This site on the protein component of ribonuclease P from Chloroflexota poses a mixed chemical problem. A binder must cover exposed aromatic and aliphatic side chains while satisfying the charged groups and backbone carbonyls around them.

Target: MSPIRIKKENRLRKTKEFSLVYSKGDSWVNELLVLKAMPNGIQGVTRFGFSVGKRAGNAVVRNTIKRRTREAVRHIPIVDGWDLVFIAKSRANKAKYNQLLSSVHNLLEKASLLNTGTTSQE

Starting nanobody: QVQLVESGGGLVQVGGSLRLSCVVSGSISDRYNIGWYRQAPGKRREMVADILNSGKPYYAGSVKGRFTISRDNAKKTSYLQMNNVKPEDTGVYYCRLIYRKAYWGQGTQVTVSS

Numbering runs sequentially along each chain, not by an antibody scheme. All structures and effects here come from computation, not experiment. Each variant is compared with the working design, the best so far, and all substitutions are in the binder.

## Variant 1: Y58R

Y58R is predicted to hurt binding badly. In CDR2, Tyr58 hydrogen-bonds to the backbone of target Lys24 and Asp26 and rests against Met38 and Pro39. Arginine yields no reliable pose, perhaps because a flexible cation replaces that ring poorly.

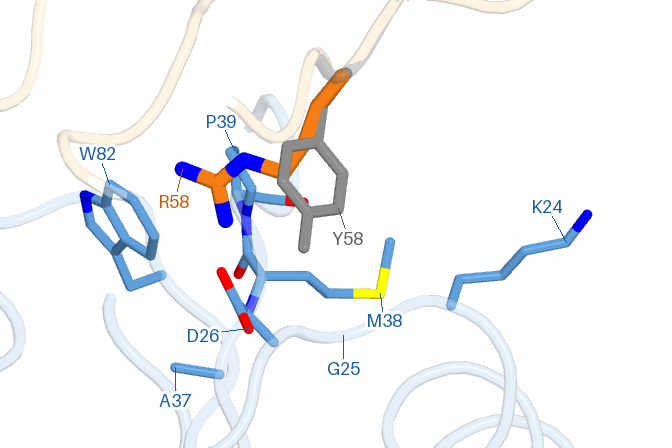
Y58R laid onto the earlier pose near target Lys24, Asp26, Met38 and Pro39, with the old side chain gray, the new orange and the target blue. In every panel, a dashed line is a polar contact in that particular model; the description keeps to bonds found in a majority of the models.

## Variant 2: Y58F and K101R

Y58F with K101R gives a much better predicted binder and becomes the working design. Phe58 gives up the hydroxyl's hydrogen bonds but lies against target Gly25, Met38 and Pro39. In CDR3, Lys101 touches target Gly117, whereas Arg101 only grazes Val79, Leu114 and Asn115. The ring is the likelier cause, though neither substitution is tested alone.

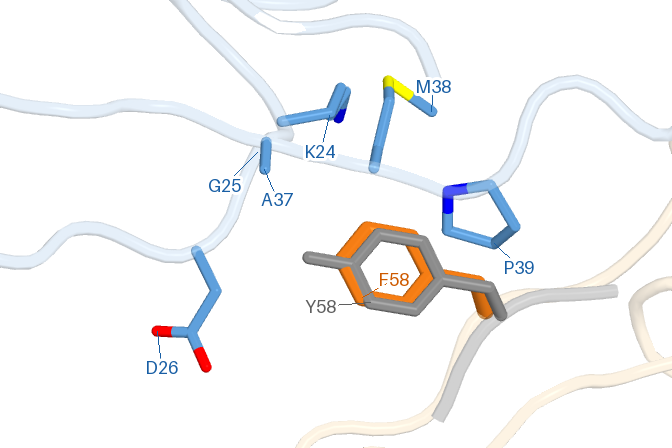
Y58F beside target Gly25, Met38 and Pro39.

## Variant 3: N33K and R100K

Under N33K and R100K, predicted affinity falls sharply. Asn33 in CDR1 sits against target Trp82 and hydrogen-bonds to the backbone of Ala111 and Ser112. Arg100 in CDR3 pairs with the target's Thr116 backbone and Glu122 carboxylate. The variant has no dependable pose, so the damage cannot be apportioned.

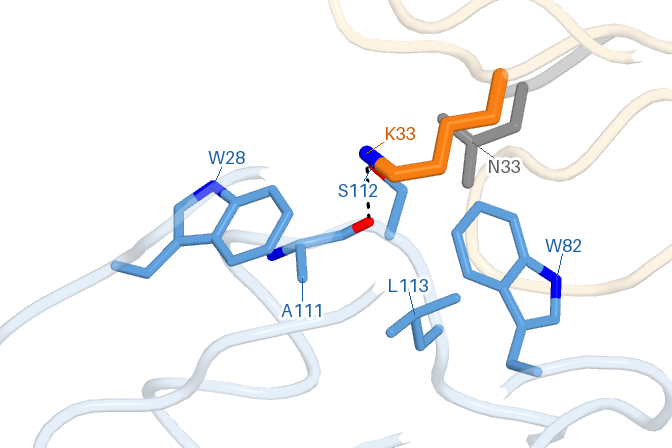
N33K near target Trp82, Ala111 and Ser112.

## Variant 4: N53H and S54K

If N53H and S54K are applied, computed binding drops steeply. Like Asn53, His53 bonds to the target's Lys110 backbone, but it loses Ser112. Lys54 replaces serine's hydrogen bond to target Asp26 with a salt bridge and also reaches Ser27 and Trp28. These added contacts do not explain the loss.

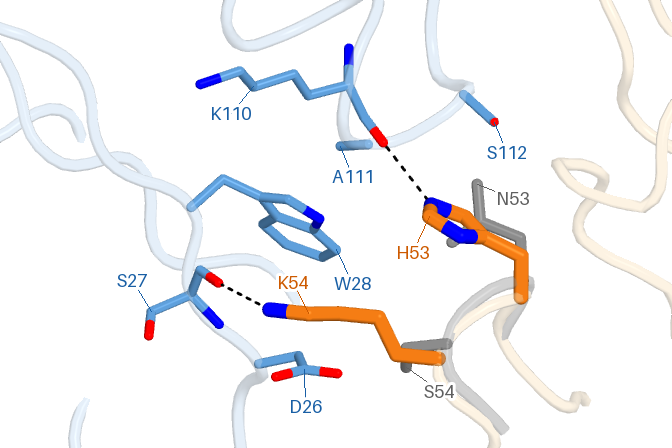
N53H and S54K among target Asp26, Trp28, Lys110 and Ser112.

## Variant 5: S54T

The binder with S54T is predicted to match the working design and is not kept. Threonine preserves the hydrogen bond to target Asp26 and adds packing on Asp26 and Trp28, apparently worth little alone.

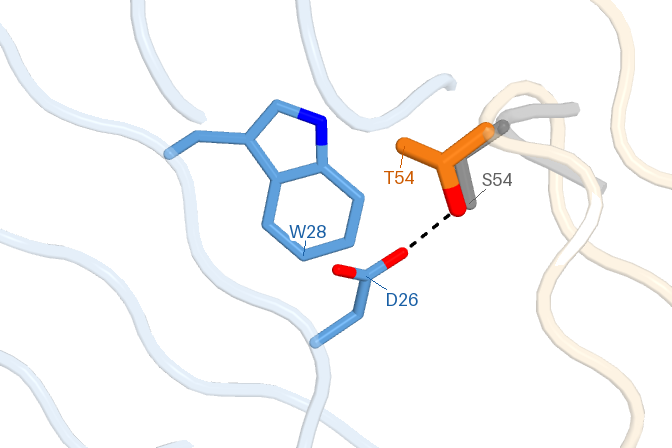
S54T beside target Asp26 and Trp28.

## Variant 6: R101A

Swap in R101A and modelled binding stays about level, so Arg101 remains. Both side chains merely brush the target around Leu114 and Asn115, and framework Met47 loses contact with target Gly41. Arginine's dispensability suggests that Phe58 drove the earlier gain.

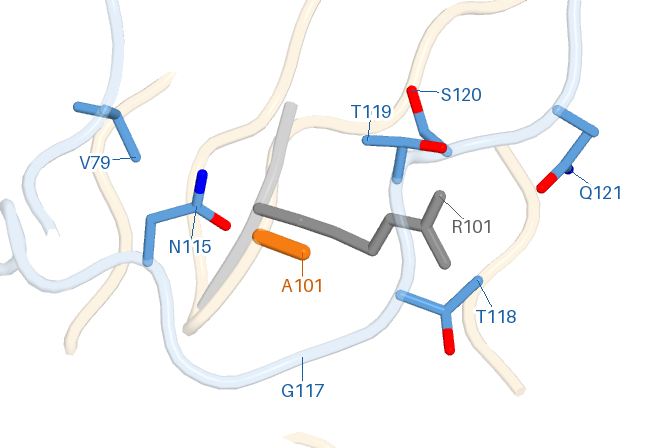
R101A near target Asn115, Gly117 and Thr118.

## Variant 7: N33D

N33D is predicted to weaken binding severely, and no trustworthy pose emerges. Aspartate is about asparagine's size but cannot donate hydrogen bonds. It probably leaves a charge beside target Trp82, facing the backbone carbonyls of Ala111 and Ser112.

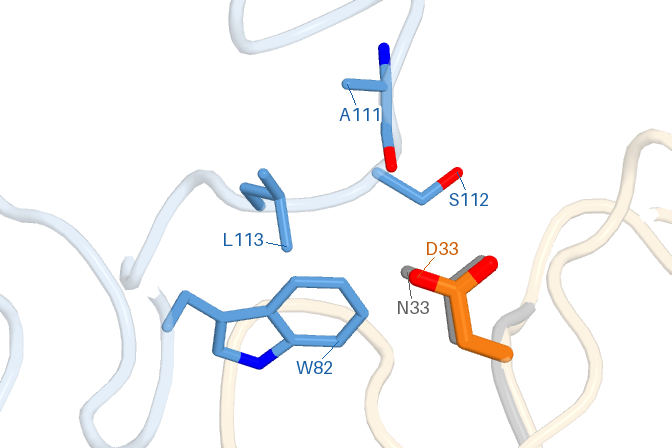
N33D laid onto the earlier pose near target Trp82, Ala111 and Ser112.

## Variant 8: L52T and S54T

L52T with S54T makes a better predicted binder, and both are carried forward. Thr52 keeps leucine's packing on target Asp26, Trp28 and Trp82 and adds a hydrogen bond to Asp26, which Thr54 also bonds. Binder Asn53 gains a hydrogen bond to target Trp28. Since S54T alone is neutral, the benefit appears to come from Thr52, possibly helped by Thr54.

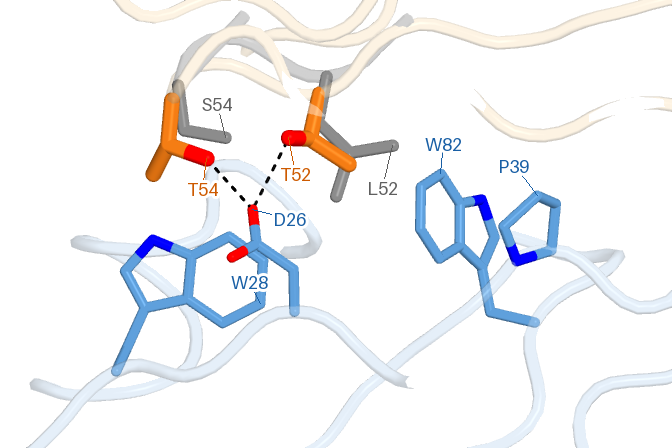
L52T and S54T beside target Asp26, Trp28 and Trp82.

## Variant 9: Y32F

Under Y32F, computed affinity holds steady, and Tyr32 stays. Either CDR1 ring only skims target Ser112, so the hydroxyl seems unimportant. A new hydrogen bond from binder Arg31 to the target's Lys110 backbone brings no clear benefit.

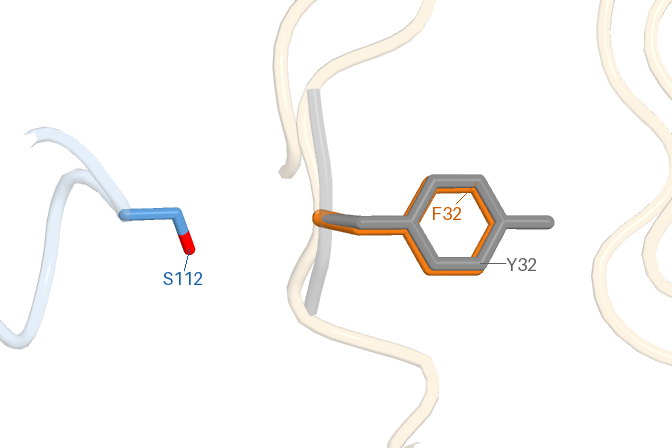
Y32F near target Ser112.

## Variant 10: R100I

With R100I applied, predicted binding stays flat, and Arg100 is retained. Both residues hydrogen-bond to target Thr116 through their own backbone, which plausibly explains why such different side chains serve equally well.

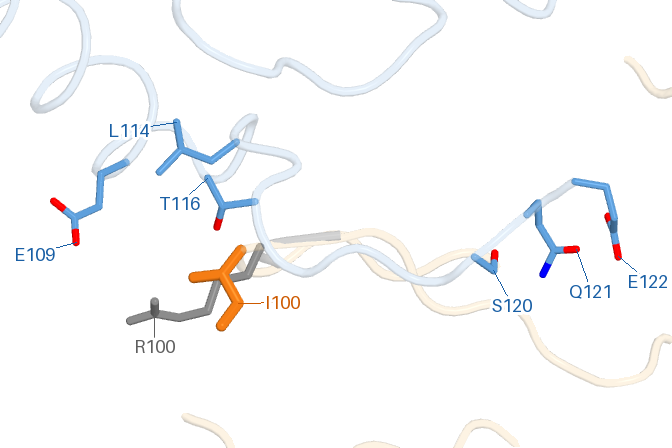
R100I near target Glu109, Thr116 and Glu122.

## Variant 11: R31N

The binder with R31N is expected to outbind the working design and replaces it. Asn31 keeps arginine's backbone bond to target Ser112, and its short amide reaches the Glu109 backbone at a helix end. Binder Arg96 and Ile98 gain hydrogen bonds to the target's Asp80 backbone and Ser112, respectively, while Asn53 loses its bond to Ser112. The gain may reflect this wider resettling.

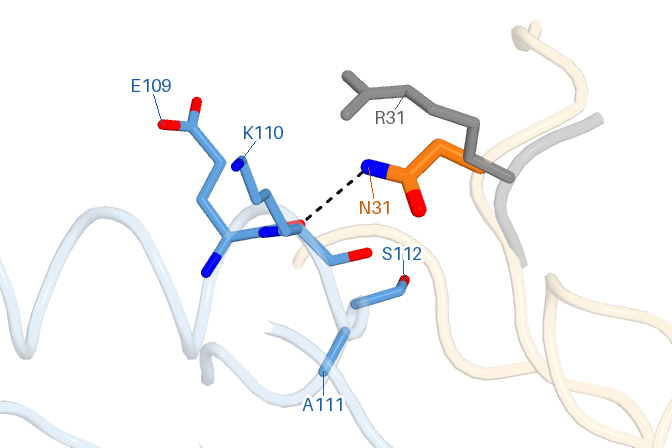
R31N beside target Glu109 and Ser112.

## Variant 12: T52F and R101V

Swap in T52F and R101V and the predicted binding ends up much weaker. Phe52 spreads onto target Ala37, Met38 and Pro39 but forfeits threonine's bond to Asp26. Binder Asn53 loses its bond to target Trp28, and binder Lys64 approaches the like-charged target Lys24. Val101 touches target Gly117 as arginine does, so the bulky ring is the likelier culprit.

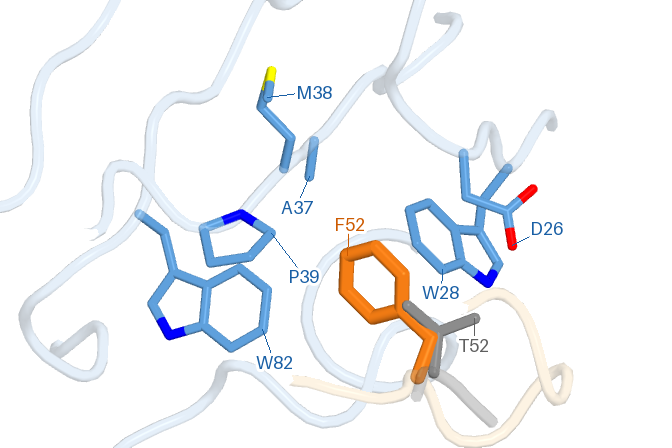
T52F among target Asp26, Trp28, Pro39 and Trp82.

## Variant 13: R100Y and R101P

R100Y with R101P is predicted to hurt binding greatly. Tyr100 loses the backbone bonds to target Thr116, and Pro101 makes no lasting contact in place of arginine's with Gly117. Binder Arg96 and Ile98 also lose their hydrogen bonds. Proline may distort CDR3, though tyrosine could contribute.

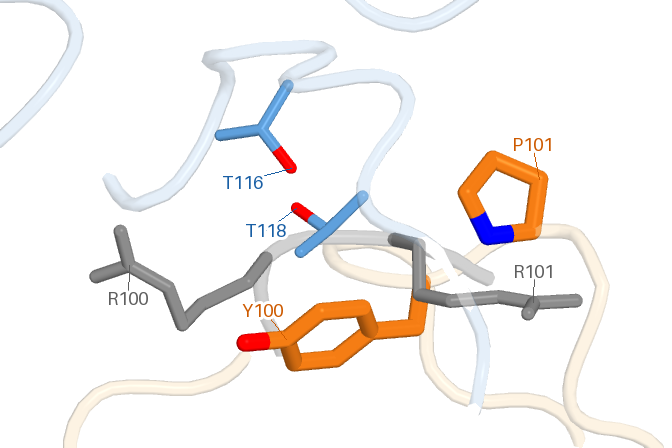
R100Y and R101P near target Thr116 and Thr118, with the old binder laid onto the new pose.

## Variant 14: N53W and I98Q

N53W with I98Q yields a far worse modelled binder. Trp53 keeps the bond to the target's Lys110 backbone but loses Trp28. Gln98 retains isoleucine's contact with target Val79 but leaves Trp82. Binder Asn31 and Asn33 also lose their bonds to the target backbone, so added bulk, added polarity or both may unseat CDR1.

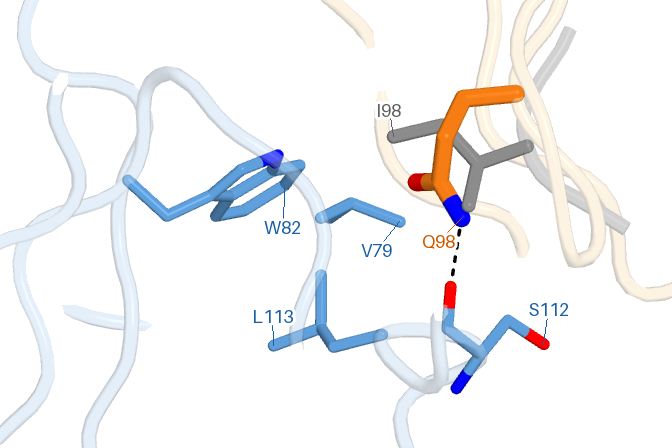
I98Q near target Val79, Trp82 and Ser112.

## Variant 15: F58Y and R101I

Under F58Y and R101I, predicted affinity drops a long way. Tyr58 regains its bonds to the backbone of target Lys24 and Asp26 but stops packing on Gly25 and Asp26. Ile101 still touches target Gly117, while binder Arg96 loses target Asp80. The hydroxyl may cost more to bury than it repays, although Ile101 could share the blame.

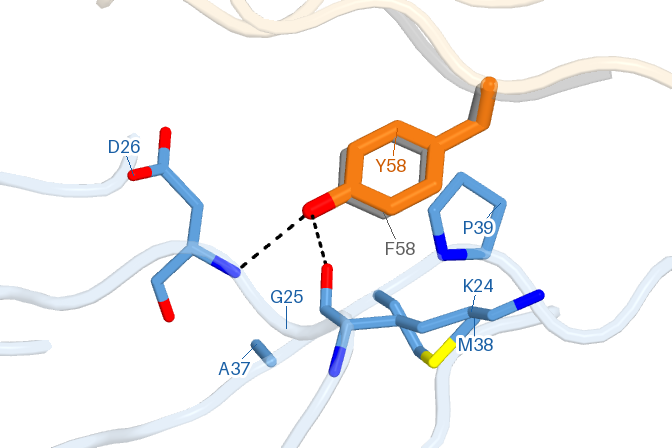
F58Y beside target Lys24, Gly25, Asp26 and Pro39.

## Variant 16: I98L and R101A

If I98L and R101A are applied, computed binding is essentially unchanged, and neither is kept. Leu98 preserves the hydrophobic contact with target Val79 and Trp82, while Ala101 only brushes Gly117 and nearby residues. Binder Arg96 again loses target Asp80, suggesting that bond is dispensable.

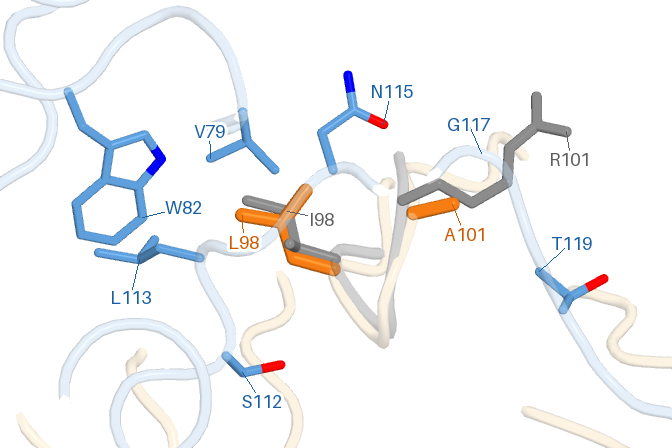
I98L and R101A near target Val79, Trp82 and Gly117.

## What the predictions favor

The best design is variant 11, carrying R31N, L52T, S54T, Y58F and K101R. It has a confidently modelled interface and is predicted to bind far better than the start.

Final nanobody: QVQLVESGGGLVQVGGSLRLSCVVSGSISDNYNIGWYRQAPGKRREMVADITNTGKPFYAGSVKGRFTISRDNAKKTSYLQMNNVKPEDTGVYYCRLIYRRAYWGQGTQVTVSS

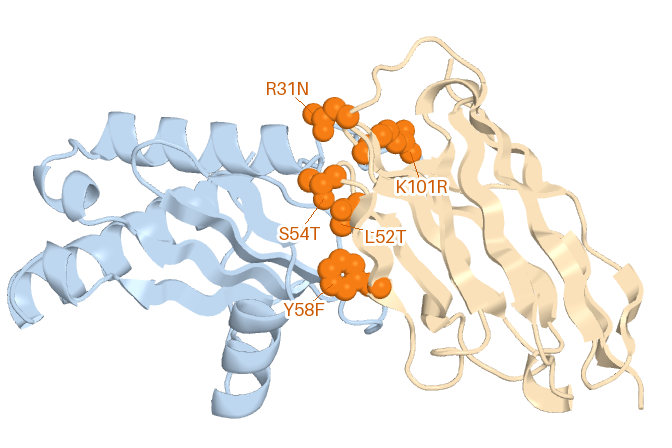
The final complex, with the target pale blue, the binder pale orange and the changed side chains as orange spheres.

The predictions favor compact, neutral hydrogen-bonding side chains around the target's Glu109 to Ser112 backbone, with asparagine at binder positions 31, 33 and 53. Threonine at 52 both bonds to target Asp26 and packs on Trp28 and Trp82, with a small hydroxyl-bearing residue at 54 beside it. Position 58 favors phenylalanine over target Gly25, Met38 and Pro39, and 98 suits isoleucine or leucine against Val79 and Trp82.

Position 100 seems to work through its backbone, and 101 tolerates alanine. Avoid aspartate at 33 and arginine at 58. Charged or bulky replacements at 52 to 54, lysine at 33, glutamine at 98 and proline at 101 are also suspect, though they appear only alongside other substitutions.